An arginine sat at the centre of the site on this bacterial toxin, salt-bridged to two aspartates of the starting antibody Fv and flanked by its tyrosine and leucine side chains. All structures and verdicts on binding here were predicted, and none was measured.

Toxin: MKYNWDIQKNELLKKERGITFERICVAIEQGRILDILEHPDKKTYGNQKLYVLEIDSYVWVVPFRDDEYSETRFLITAFPSRKLQKIYKRGNP

Starting Fv: VH: QVQLVQSGAEVKKPGASVKVSCKASGYNINYYSTNWMRQAPGQGLEWMGWINANGGGNTYADKFQGRVTFTLDTSISTAYMELSRLRSDDTAVYYCARLDTLDDFDYDVKWGQGTLVTVSS VL: DVVMTQSPLSLPVTLGQPASISCRSSQSLVDYIGNTYLHWYLQKPGQSPQLLIYLASKRAWGVPDRFSGSGSGTDFTLKISRVEAEDVGVYYCMQSLNLTDTFGQGTKLEIK

Here is the predicted structure of the unmutated complex.
């Protein structure tokens, strides 16, 4: 599985949320996947799924899409989830 | 609801320093950058920089490099901006803000109420 | 830094009429997947700025649908289909593409 992302988005994620796609890839390779969900808005984002990851003891959500013709997974963005923290980790919202 | 509450107005003499506080509630300040802006009387908005606790670091706008310091006390969800060697043209309303508009999954934008800093001899 | 240029700087408008504000950036604000890092704020008299439009065309929560944003690349427009008294204030465009954010000069909207 190859991972790809927008370089500019990655810099903005570092700026705004203190997270990078490189750190996300490390978490995936370390088996820190708590779940993989379908995107709730299938009409608009039906080609997207969501990683639910544990990173530094907190829950992050990473929307992604796959290229069916290459084994490339495109990471779209990442955000910390207070809601999913309560569901998957309990105790540190 | 996300809120940012800033410290009160200050009057300073040229050459002094000022430290403005910005207390965040309704979100975890560790995971989102705090931006600082100012607005001189009758003038437009001027971005001063940002700070992030979660490994993002900080950036200062070139104009303020060497005079401004951003700090965080995450135990009380509070960001600070300290501006040194004040001049009369530093008279402005200073704002903190969360300006997260990266995507429509988790955007949120909130500004503090502003802190008037008056620099006069 | 990216330079943001607004026009007009002063915009007197008759109540109920449309208004349009332009913003031009010194470089493209689009990333390679098509996101446009251009945002519009309104600062009402005596208030902090509030977000109106993010990512060029997306309306922030609670913003009436008479506000719309458009544009891509370097040329952007904020439109108000019918100006109301509560729309008075200074409108700013702002770019967030780079590690440094920059605002336009502001456009003061007044009812004439």

That arginine was Arg17. Antibody residues are marked HC (heavy chain) or LC (light chain) and numbered sequentially along each chain; unmarked residues belong to the toxin.

Step 1 put aspartate in place of HC Ser33, which hydrogen-bonded to the backbone of Lys15 and Glu16, and phenylalanine in place of HC Gly55, which grazed Lys14. The variant ranked lower than the start and was dropped. It could not be placed reliably on the toxin, leaving the cause open.

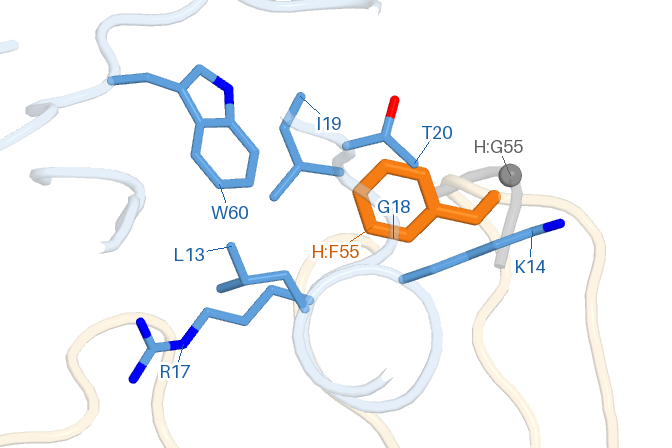
Phenylalanine in place of HC Gly55, overlaid on the earlier pose near Lys14 and Gly18, with the old residue gray, the new one orange and the toxin's residues blue. These views use one predicted model apiece and draw its polar contacts as dashes; the text follows the consensus of the predictions, so the two can differ.

Step 2 tried tyrosine in place of HC Asn54, which touched Gly18 and hydrogen-bonded to the Arg17 backbone. Threonine in place of HC Asn30 and valine in place of HC Thr101 came too, at positions without steady contact. The modelled interface improved greatly, making this the current lead. The tyrosine kept Gly18, reached Trp60 and hydrogen-bonded to Asp56, while the other two stayed clear of the toxin. Its longer reach was a plausible cause, though not isolated.

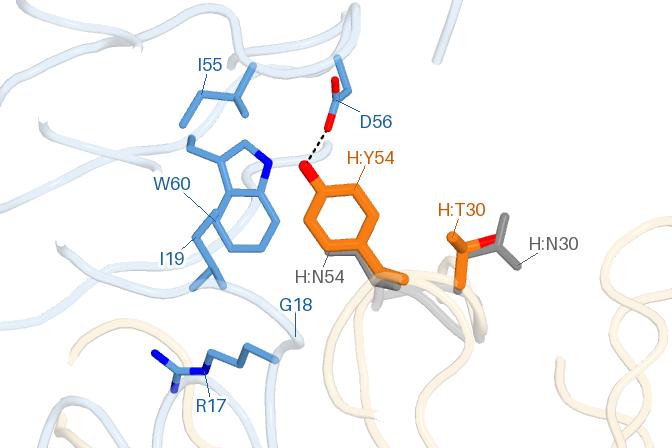
Tyrosine in place of HC Asn54 and threonine in place of HC Asn30, with Gly18, Asp56 and Trp60.

Step 3 placed leucine in place of LC Tyr32, aspartate in place of LC Tyr37 and methionine in place of LC Leu97. The old residues met Asp6, Leu12 and Gln8, respectively. This design ranked far lower. Backbone hydrogen bonds to Asp6 and Gln8 disappeared, although the leucine rested against Asp6, and the aspartate held no steady contact. Any of these losses could have contributed.

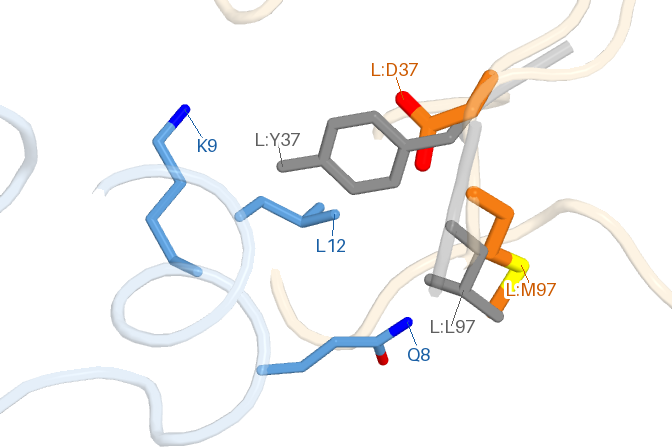
Methionine in place of LC Leu97 and aspartate in place of LC Tyr37, near Gln8 and Leu12.

Step 4 made a single swap, threonine in place of LC Tyr37, which lay against Leu12. The modelled interface deteriorated sharply. Threonine found no lasting partner, and LC Asp31 slipped off Asp6. A short polar side chain probably could not reach the leucine that the ring had covered, consistent with the aspartate tried before.

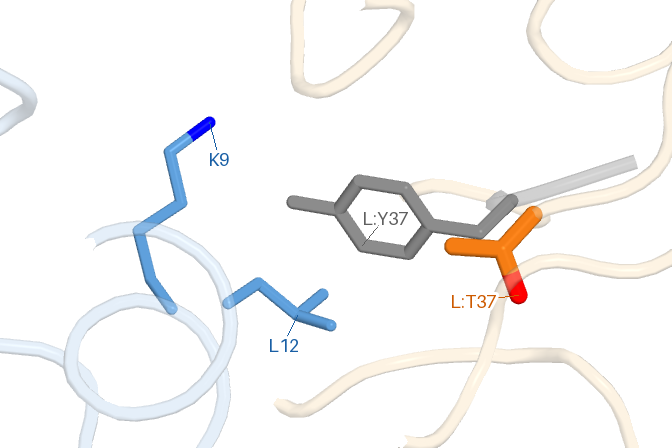
Threonine in place of LC Tyr37, near Lys9 and Leu12.

Step 5 restored asparagine in place of HC Tyr54, the partner of Gly18, Asp56 and Trp60. It added tyrosine in place of HC Asp103, which salt-bridged Arg17 and hydrogen-bonded to Thr77. The pair ranked far lower, and no dependable pose emerged. Removing the charge partner of Arg17 may have compounded the loss of the ring.

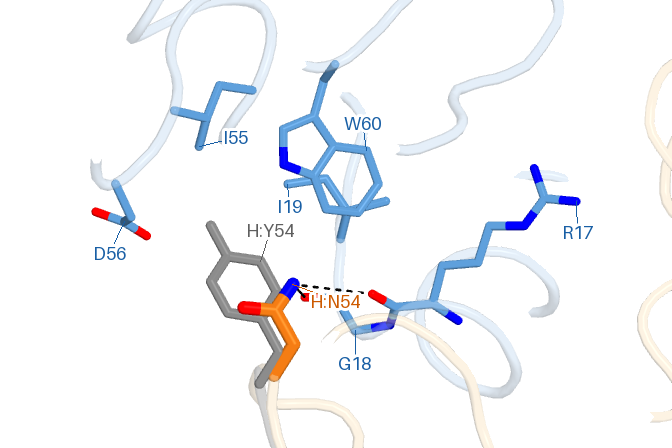
Asparagine in place of HC Tyr54, near Gly18, Asp56 and Trp60.

Step 6 introduced glutamate in place of HC Tyr31, which nestled against Tyr58, Trp60 and Pro80. The design fell far below the current lead, and its placement became uncertain. This largely nonpolar patch likely offered a carboxylate little in return for shedding its water.

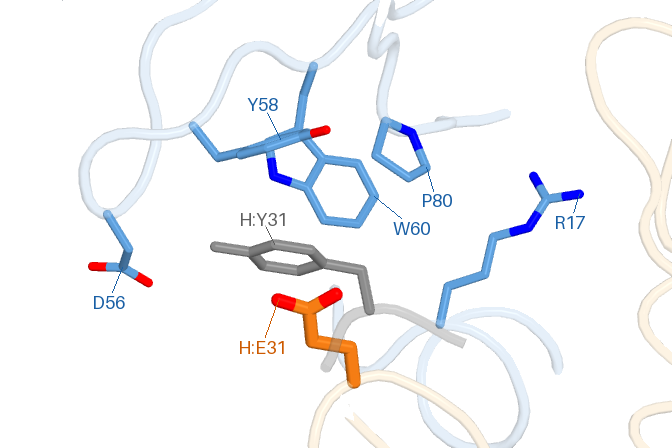
Glutamate in place of HC Tyr31, beside Tyr58, Trp60 and Pro80.

Step 7 combined threonine in place of HC Gly55, glutamate in place of HC Asp100 and tryptophan in place of HC Asp106. The glycine skimmed Lys14 and Gly18, HC Asp100 paired with Arg17, and HC Asp106 touched Phe79. The result ranked far lower, with no trustworthy pose. All three swaps added bulk, so crowding was possible, but no one swap could be blamed.

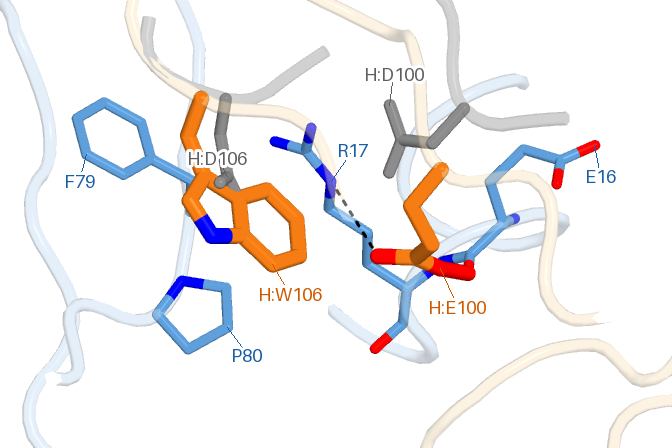
Tryptophan in place of HC Asp106 and glutamate in place of HC Asp100, near Arg17 and Phe79.

Step 8 tried isoleucine in place of HC Tyr31, again facing Tyr58, Trp60 and Pro80. The modelled interface improved, and the swap joined the current lead. Isoleucine kept those partners and added Arg17, while HC Tyr54 now reached Tyr58. A compact, branched hydrophobe apparently fitted this patch better than a ring or a charge.

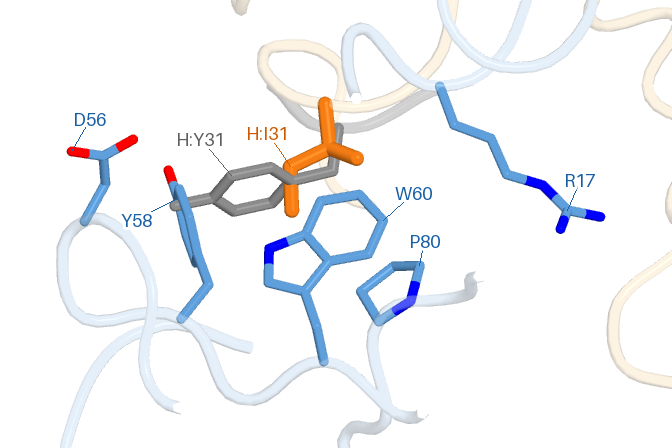
Isoleucine in place of HC Tyr31, with Arg17, Tyr58, Trp60 and Pro80.

Step 9 brought tryptophan in place of HC Gly26, lysine in place of HC Ser33 and leucine in place of HC Gly55. The first had bonded to Arg82 through its backbone, the serine had held the Lys15 and Glu16 backbone, and the third had brushed Lys14 and Gly18. The modelled interface deteriorated severely. Lysine gained a salt bridge to Glu16 but lost the serine's hydrogen bonds and sat near positive Lys15. Leucine settled against Lys14 and Gly18, while tryptophan lost Arg82. The new contacts seemingly could not repay the lost bonds and repulsion.

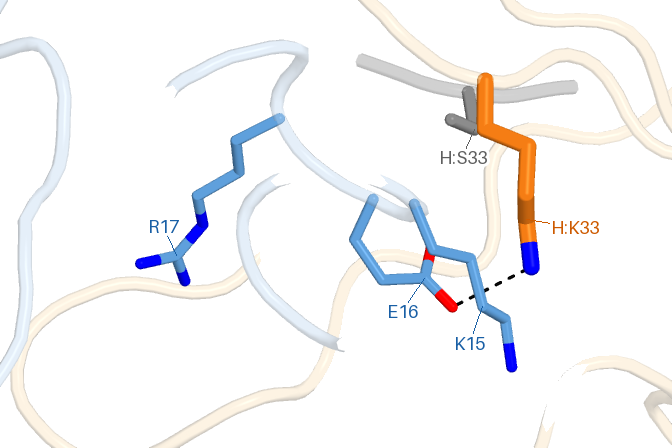
Lysine in place of HC Ser33, beside Lys15, Glu16 and Arg17.

Step 10 paired proline in place of HC Leu99, which scarcely met Glu16, with aspartate in place of HC Phe105, which sat among His39, Pro63, Thr77 and Phe79. It ranked far lower and yielded no reliable pose. Lost aromatic packing, a loop distorted by proline, or both might have been responsible.

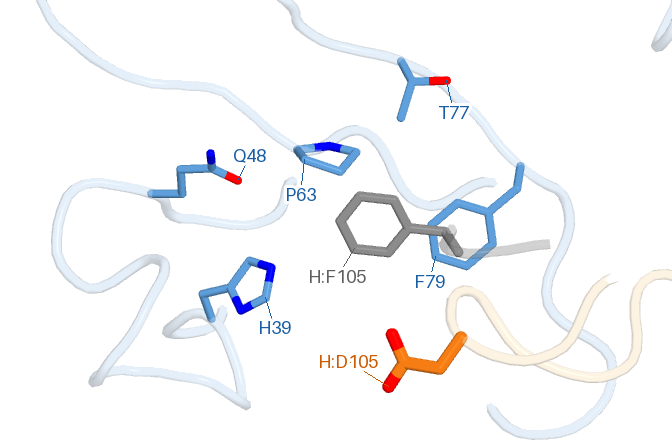
Aspartate in place of HC Phe105, overlaid on the earlier pose among His39, Pro63, Thr77 and Phe79.

Step 11 tested tryptophan in place of HC Tyr32, which leaned on Arg17 and Pro80. A large deterioration of the modelled interface followed. Tryptophan kept both partners, but HC Ile31 lost Arg17 and HC Asp100 came close to negative Glu16. The larger ring may have displaced its neighbours, though these shifts hardly explained so large a drop.

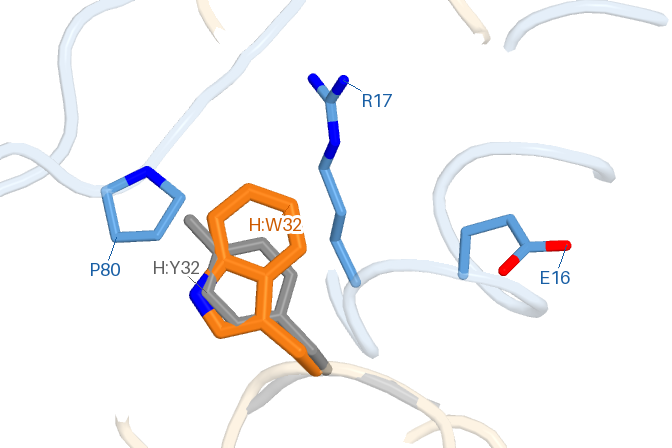
Tryptophan in place of HC Tyr32, near Glu16, Arg17 and Pro80.

Step 12 used valine in place of HC Ile31, phenylalanine in place of HC Tyr32 and valine in place of LC Leu97. Both HC residues had touched Arg17 and Pro80, the isoleucine also Tyr58 and Trp60, and the leucine Gln8. The variant ranked lower. HC Val31 kept only the aromatic partners, LC Val97 kept only its backbone bond to Gln8, and HC Gly26 released Arg82. Phenylalanine preserved its contacts, so the shorter reach of the valines was the likelier cost.

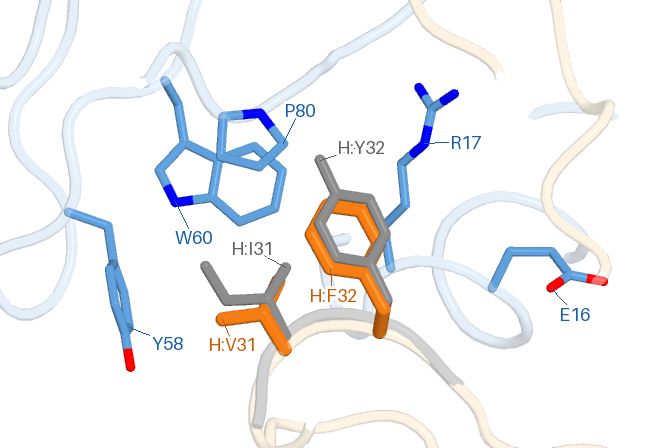
Valine in place of HC Ile31 and phenylalanine in place of HC Tyr32, with Arg17, Tyr58, Trp60 and Pro80.

Step 13 put glycine in place of LC Ala56, which had no steady contact, and threonine in place of LC Ser96, which grazed Leu12. This design ranked higher and became the current lead. Neither position gained a contact, but LC Asp31 and LC Tyr37 now met Gln8, and LC Tyr32 lost its backbone bond to Asp6. Any benefit was presumably indirect, through resettling of the LC loops.

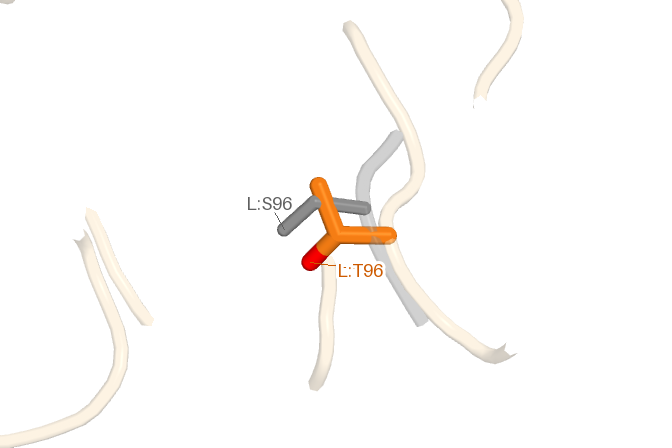
Threonine in place of LC Ser96, with no toxin residue near enough to be drawn.

Step 14 combined tyrosine in place of HC Ile31, which touched Arg17, Tyr58, Trp60 and Pro80, with aspartate in place of HC Phe105, which touched His39, Pro63, Thr77 and Phe79. The modelled interface deteriorated. Tyrosine gave up Arg17, while aspartate hydrogen-bonded to His39 and kept Phe79 but left Pro63 and Thr77. Thinner packing at either site could have accounted for the decline.

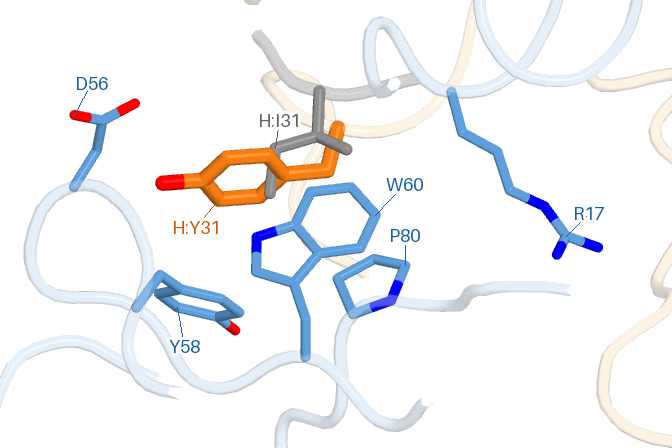
Tyrosine in place of HC Ile31, with Arg17, Tyr58, Trp60 and Pro80.

Step 15 tried leucine in place of HC Tyr54, asparagine in place of HC Gly55 and phenylalanine in place of LC Leu97. The tyrosine had spanned Gly18, Asp56, Tyr58 and Trp60, the glycine had skimmed Lys14 and Gly18, and the LC Leu97 backbone had bonded to Gln8. The trio ranked far lower. Asparagine bonded to the Lys14 backbone and phenylalanine lay against Gln8, but HC Leu54 retained only Gly18, a loss that probably outweighed those gains.

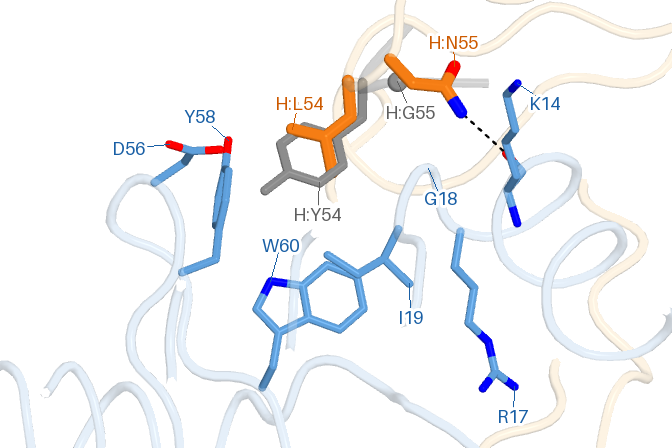
Leucine in place of HC Tyr54 and asparagine in place of HC Gly55, near Lys14, Gly18, Asp56 and Trp60.

The best design was the lead from step 13, which ranked far higher than the start. It carried HC Thr30, HC Ile31, HC Tyr54, HC Val101, LC Gly56 and LC Thr96, and its interface was predicted with confidence.

Final Fv: VH: QVQLVQSGAEVKKPGASVKVSCKASGYNITIYSTNWMRQAPGQGLEWMGWINAYGGGNTYADKFQGRVTFTLDTSISTAYMELSRLRSDDTAVYYCARLDVLDDFDYDVKWGQGTLVTVSS VL: DVVMTQSPLSLPVTLGQPASISCRSSQSLVDYIGNTYLHWYLQKPGQSPQLLIYLGSKRAWGVPDRFSGSGSGTDFTLKISRVEAEDVGVYYCMQTLNLTDTFGQGTKLEIK

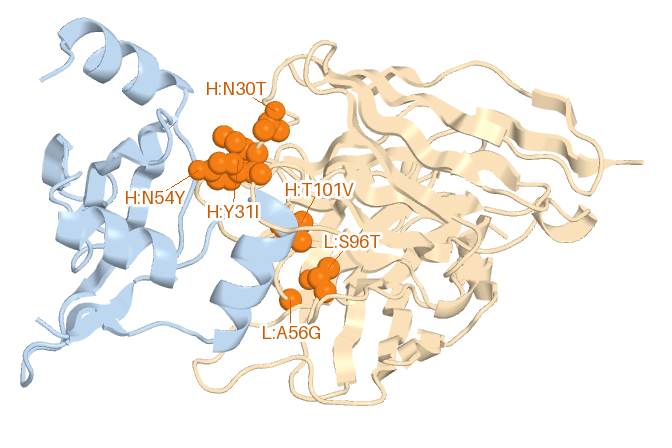
The final complex, with the toxin pale blue, the Fv pale orange and the side chains changed from the start as orange spheres.

The predictions favored a binder that surrounded Arg17 with both charge and packing: aspartates at HC 100 and HC 103, leucine at HC 102 and tyrosine at HC 32. The neighbouring Tyr58 and Trp60 patch was best served by isoleucine at HC 31 and by tyrosine at HC 54, which also hydrogen-bonded to Asp56. The higher-ranking designs kept a small hydrogen-bonding serine at HC 33, phenylalanine at HC 105 against Pro63 and Phe79, tyrosine at LC 37 over Leu12, and aspartate at LC 101 paired with Lys15.

Single swaps argued against an acid at HC 31, a larger ring at HC 32 and a short polar residue at LC 37. Charges at HC 33 or HC 105 and replacements for HC Gly55 or LC Leu97 were also disfavored, though less certainly, because they were only tried alongside other swaps.